# Side-chain swaps in a minibinder against Protein Syd

The target is Protein Syd from Gammaproteobacteria.

Target sequence: MSEKNQISQVWQQFVDKWLELAKQNGFPEITADENWPSPCEFQQQEKTFWQPVKQDETLGFENVEHAIGYKLNDEFKTFFTLYYADNFDAKHSDGELQYLQAWSKPDFERLQQNLIGHLMMKGRLKQTPTLFFAVTDEEDLNIVVDNLTGKVALEYVGKEPHQTLANSLSAFIQQTTPVISQ

Starting binder sequence: RRRRSEIDERFLRRLGRDISAENLKEFIKRGVSMDDILSVIGFDAFEEILENMTPEEVPFIQRFMFRNFIRR

Every structure and outcome here is a computed prediction, with nothing measured in a lab.

## 1. D to E at position 35

The first candidate swaps D to E at position 35, in binder helix 3, and predicted affinity rises. D35 only grazes target W36 and R110, whereas E35 rests against R110 and Q113, plausibly because the extra methylene extends its reach. The binder also shifts, gaining contacts at its N-terminus while its R63 loses a salt bridge to target D140, so the benefit may not be purely local. E35 is carried forward.

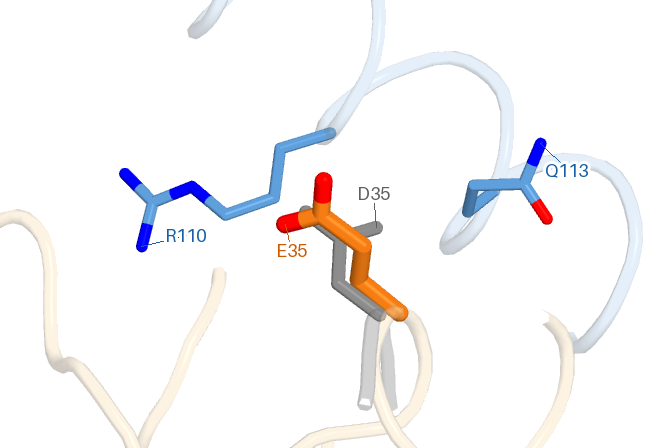
D to E at position 35, with the old binder laid onto the new pose, the old side chain gray, the new one orange, and target R110 and Q113 blue. In every panel, a dashed line is a polar contact in that particular model; the discussion ignores those that don't recur across predictions.

## 2. M to Q at position 53, F to N at position 66

With M to Q at loop position 53 and F to N at position 66 in helix 5, the modelled interface deteriorates sharply. In the running best, the backbone of binder M53 hydrogen-bonds to target R124, and binder F66 sits against target H118, F132, N142 and V157. The candidate cannot be placed reliably. Losing an aromatic ring from a partly hydrophobic patch is a plausible cause, but the swaps are not tested separately. Neither is kept.

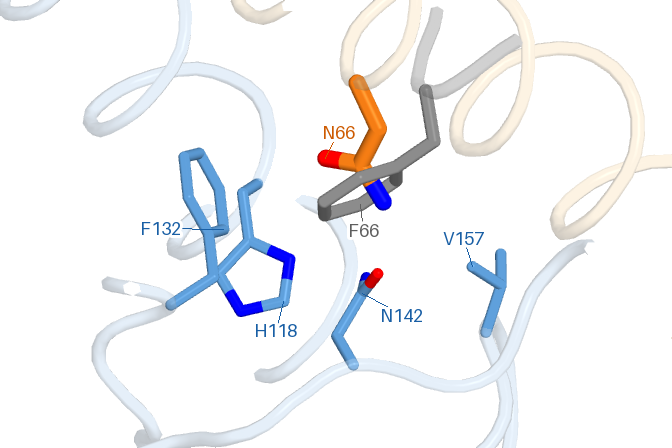
F to N at position 66, with target H118, F132, N142 and V157.

## 3. M to Q at position 34

Swapping M to Q at position 34, in helix 3, is predicted to weaken binding greatly. M34 lies against target N114 and G117, but with glutamine no dependable pose emerges. An amide may be a poor substitute for a nonpolar chain lying close to the target helix. M34 stays.

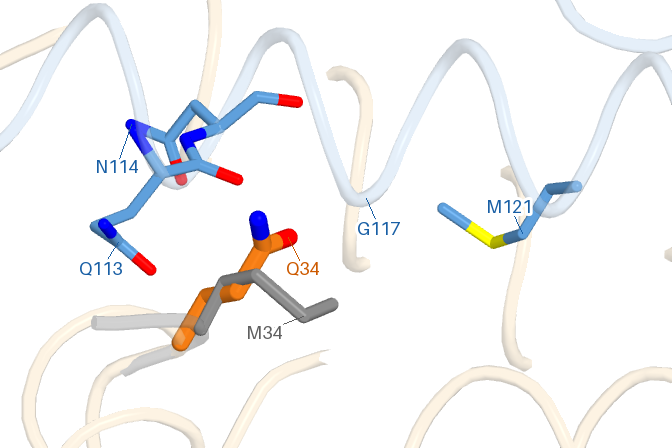
M to Q at position 34, laid onto the earlier pose beside target Q113, N114, G117 and M121.

## 4. M to H at position 34

The candidate with M to H at position 34 is predicted to bind far more weakly. Its placement is also uncertain, leaving no new contacts to compare. Both replacements are more polar than methionine, suggesting that the surface at target N114 and G117 prefers a nonpolar partner. The swap is dropped.

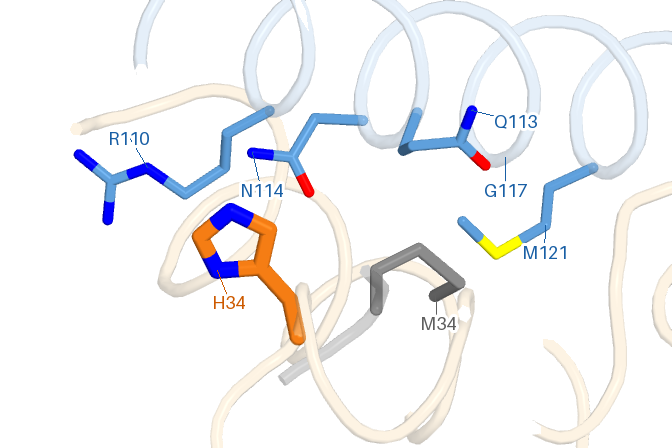
M to H at position 34, laid onto the earlier pose beside target R110, Q113, N114, G117 and M121.

## 5. R to G at position 1

After a swap of R to G at position 1, in the N-terminal loop, predicted affinity falls. R1 makes a salt bridge with target D86 and a hydrogen bond to N87, while glycine merely brushes target P106 in a shifted pose. Removing the charged side chain probably releases a tether. R1 is retained.

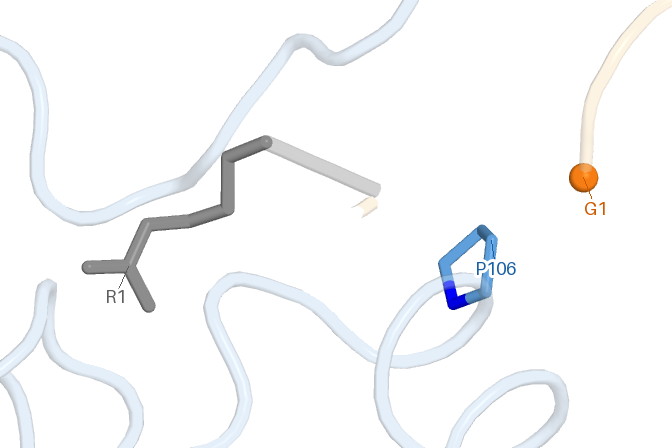
R to G at position 1 near target P106, with the old binder laid onto the new pose.

## 6. Q to H at position 62, F to Y at position 69

Helix 5 takes two swaps, Q to H at position 62 and F to Y at position 69, and the modelled interaction gets much stronger. Q62 leans on target M121. H62 keeps that contact, hydrogen-bonds to target H118 and reaches K122 and V157.

In the running best, binder F69 only skims target R110 and N114. Y69 settles against target R110, L111, N114 and F132, and its backbone hydrogen-bonds to R110. Rings bearing polar groups may suit these mixed surfaces, though neither swap can be credited alone. Both are carried forward.

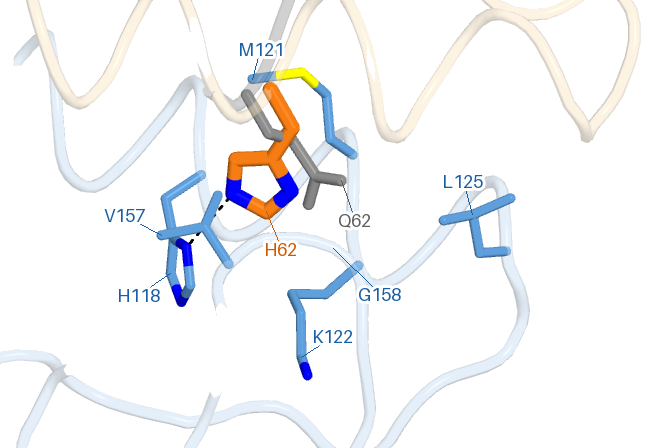
Q to H at position 62, with target H118, M121, K122, L125, V157 and G158.

## 7. R to K at position 63

Changing R to K at position 63, in helix 5, leaves predicted affinity about level. Both side chains lie against target D140 and V157, so either long, positive residue seems to serve. The running best keeps R63.

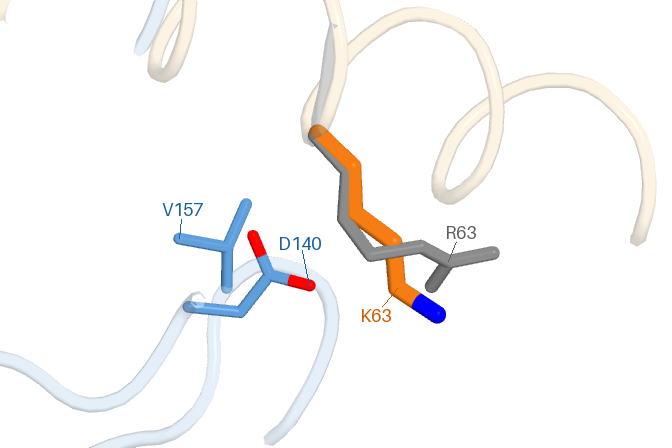
R to K at position 63, with target D140 and V157.

## 8. E to F at position 35

With E to F at position 35, predicted affinity falls steeply. The ring contacts target E109, R110 and Q113, but cannot make the hydrogen bond that E35 now forms with target N114. Binder R72 also loses a salt bridge to target D107. A nonpolar ring appears poorly matched to this polar patch, and E35 stays.

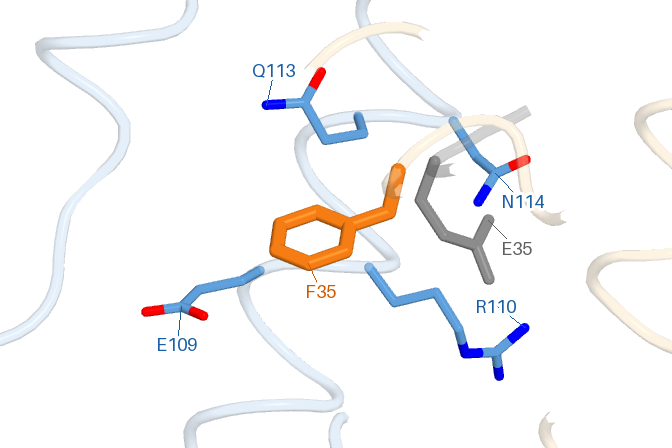
E to F at position 35, with target E109, R110, Q113 and N114.

## 9. R to Y at position 67, Y to I at position 69

Combining R to Y at position 67 with Y to I at position 69, both in helix 5, makes the modelled interaction far weaker. No trustworthy pose remains. The swaps remove the charge that pairs with target E139 and D140 and the ring that meets target L111 and F132. Either loss could be responsible, and both swaps are discarded.

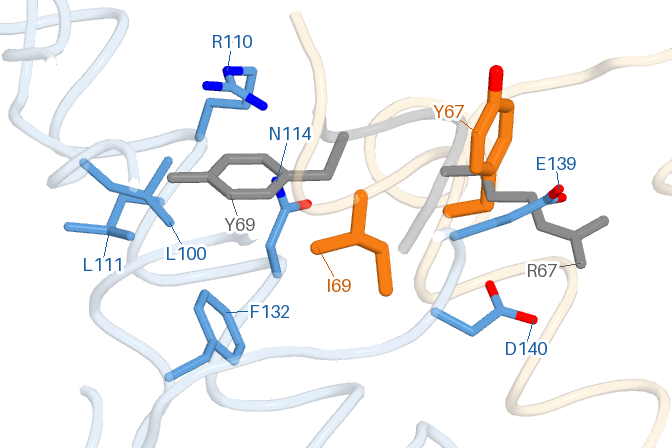
R to Y at position 67 and Y to I at position 69, with target L100, R110, L111, N114, F132, E139 and D140.

## 10. L to N at position 50

Swapping L to N at position 50, in helix 4, makes the modelled interface deteriorate severely. Leucine nestles against target M120, M121 and R124. Asparagine keeps the R124 contacts and hydrogen-bonds to the backbone of M120, but gives up the packing against both methionines. The new bond apparently cannot repay that hydrophobic loss. L50 remains.

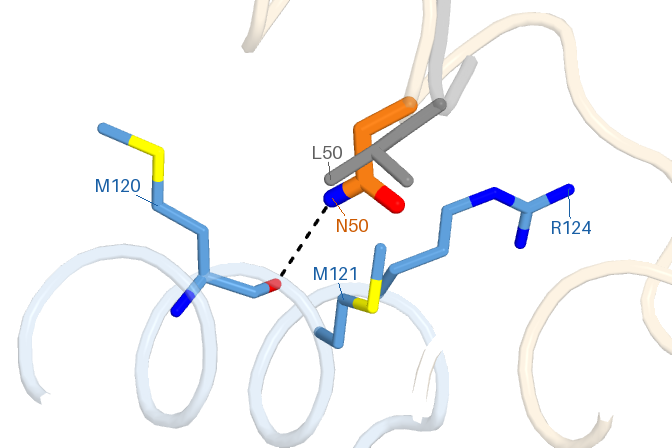
L to N at position 50, with target M120, M121 and R124.

## 11. R to P at position 2

A swap of R to P at position 2, in the N-terminal loop, leaves the modelled interaction essentially unchanged. Neither residue holds a lasting contact with the target, which fits the result. The running best stands.

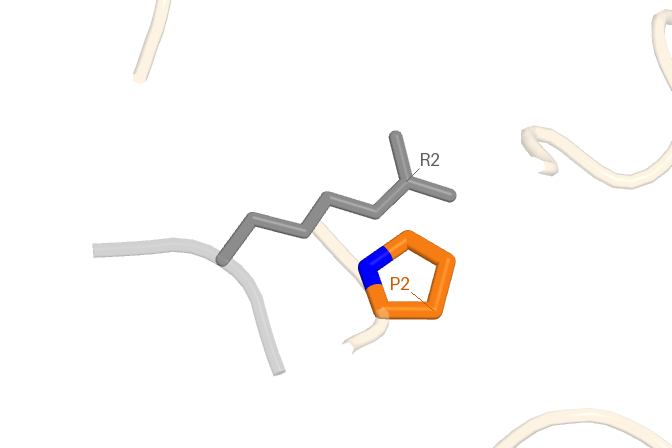
R to P at position 2, with the old binder laid onto the new pose and no target residue close enough to draw.

## 12. P to R at position 59

The candidate with P to R at position 59, in helix 5, is predicted to bind more tightly. Proline touches target L125, and arginine extends that contact to G158. Elsewhere, binder I61 meets target M121, while binder I70 leaves target L100 and V135. No salt bridge appears, so reach may matter more than charge. R59 joins the running best.

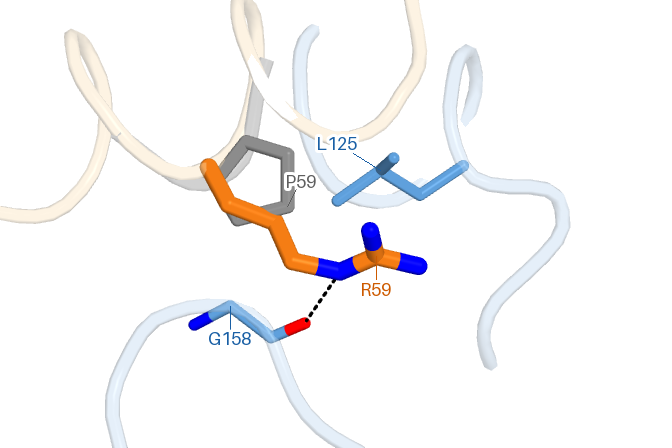
P to R at position 59, with target L125 and G158.

## 13. F to Q at position 43

With F to Q at position 43, in helix 4, predicted affinity holds roughly steady. F43 rests on target A67 and I116. Glutamine trades I116 for target M120 and hydrogen-bonds to the backbone of A67, which may offset the missing ring. F43 is kept.

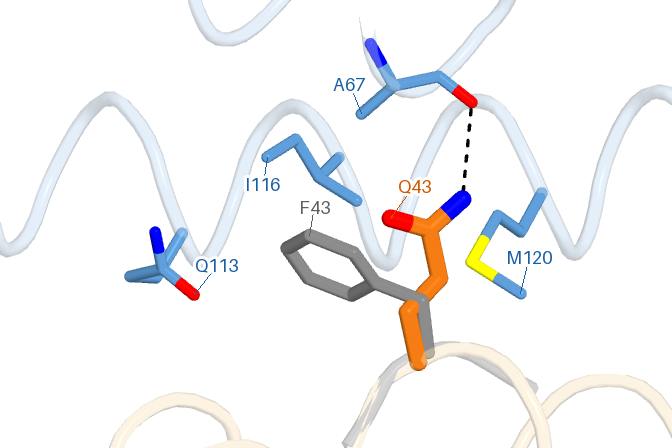
F to Q at position 43, with target A67, Q113, I116 and M120.

## 14. R to N at position 72

Changing R to N at position 72, the binder's C-terminus, has little effect on the modelled interface. By now R72 makes only glancing contact with target W103 and R110, and asparagine just grazes R110, so there seems little to lose. The swap is not adopted.

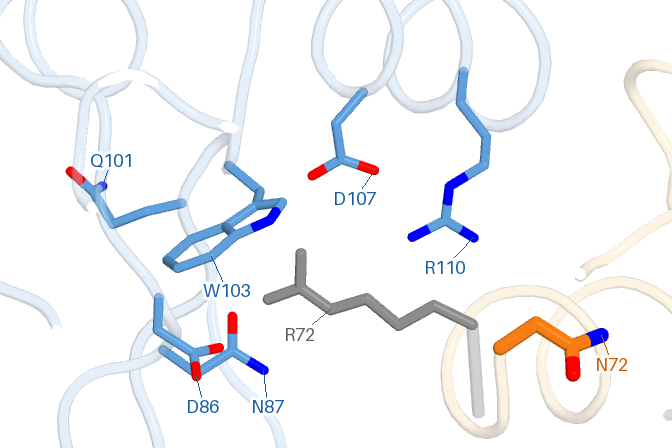
R to N at position 72, with target D86, N87, Q101, W103, D107 and R110.

## 15. E to W at position 35

A swap of E to W at position 35 is predicted to weaken binding. Tryptophan keeps the contacts with target R110 and Q113 and adds W36, but the hydrogen bond to target N114 disappears. Phenylalanine loses the same bond, suggesting that polar pairing is worth more here than extra surface. E35 stays.

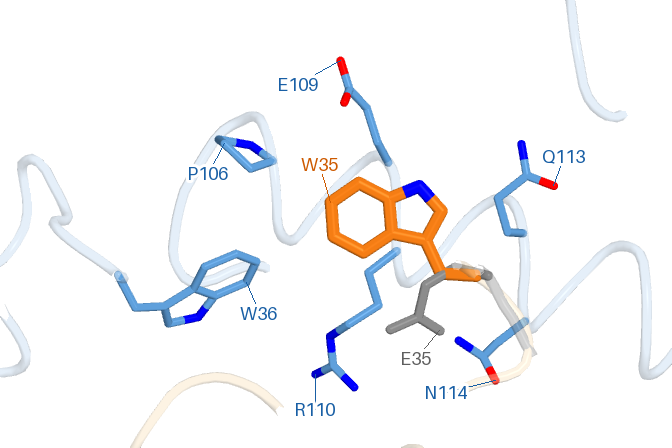
E to W at position 35, with target W36, P106, E109, R110, Q113 and N114.

## 16. L to F at position 50

With L to F at position 50, the candidate is predicted to bind much more weakly. Phenylalanine keeps target M121 and the backbone hydrogen bond to R124, but no longer fits against M120 or R124. Binder F46 also loses contact with target M121. Alongside the asparagine result, this suggests that shape matters as well as hydrophobicity. L50 is retained.

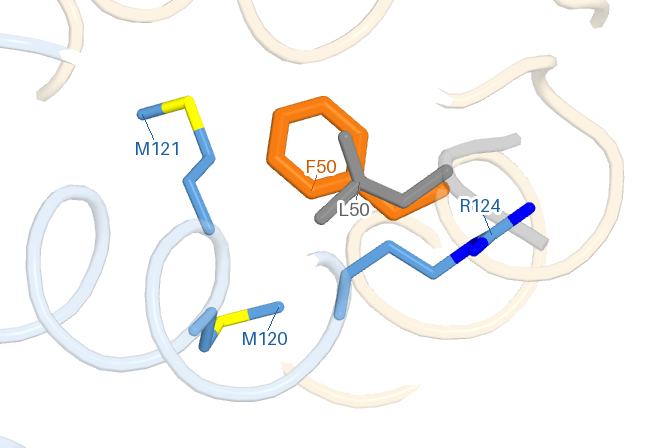
L to F at position 50, with target M120, M121 and R124.

## 17. R to K at position 3, F to V at position 43

Pairing R to K at loop position 3 with F to V at position 43 in helix 4 leaves predicted affinity much as it is. Either residue at position 3 only brushes target N35. Valine contacts target M120 instead of A67 and I116, while binder L38 picks up I116, perhaps compensating. Neither swap is carried forward.

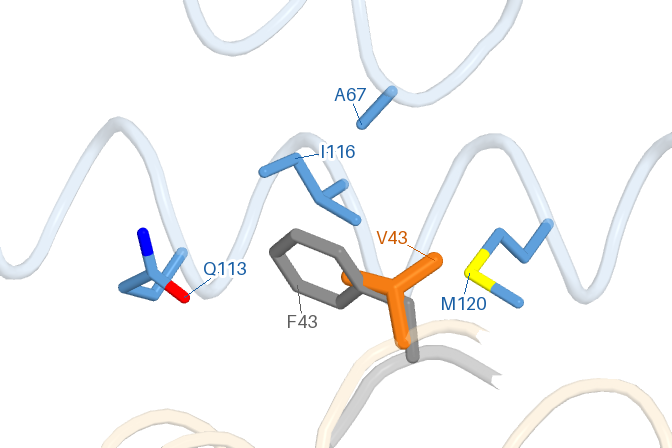
F to V at position 43, with target A67, Q113, I116 and M120.

## The overall best design

Candidate 12 is the overall best, predicted to bind far more tightly than the starting binder. It carries D to E at position 35, P to R at position 59, Q to H at position 62 and F to Y at position 69.

Final binder sequence: RRRRSEIDERFLRRLGRDISAENLKEFIKRGVSMEDILSVIGFDAFEEILENMTPEEVRFIHRFMFRNYIRR

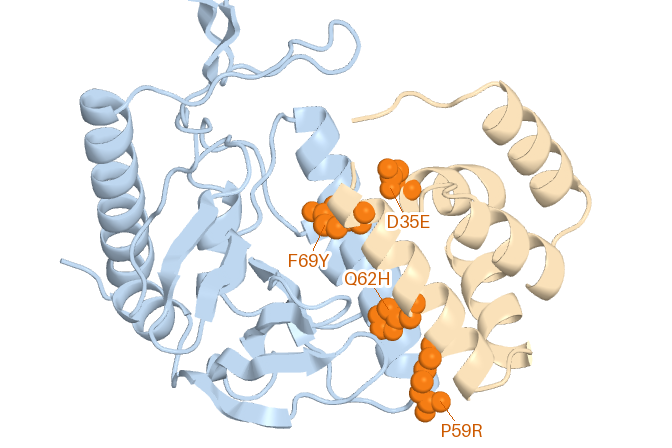
The whole final complex, with the target pale blue, the binder pale orange and the side chains that differ from the start as orange spheres.

## What Syd wants from a binder

The predictions favor an interface carried largely by binder helix 5. They support rings with polar groups at positions 62 and 69, tested as a pair: histidine beside target H118 and M121, and tyrosine beside target R110, L111, N114 and F132. Arginine is preferred to proline at position 59, next to target L125 and G158. An aromatic residue at 66, against target F132 and V157, and a positive one at 67, facing target E139 and D140, look worth preserving, although each is changed only alongside another swap.

On the neighboring helices, the predictions favor leucine at 50 against target M120 and M121, glutamate at 35 within reach of target N114, and methionine at 34, though that position is tested only in an earlier design. Binder positions 2, 3, 43, 63 and 72 tolerate the replacements tried.

The predictions argue against polar residues at 34, aromatic rings at 35, a small amide or bulky ring at 50, and, at least in the earlier design, glycine at 1.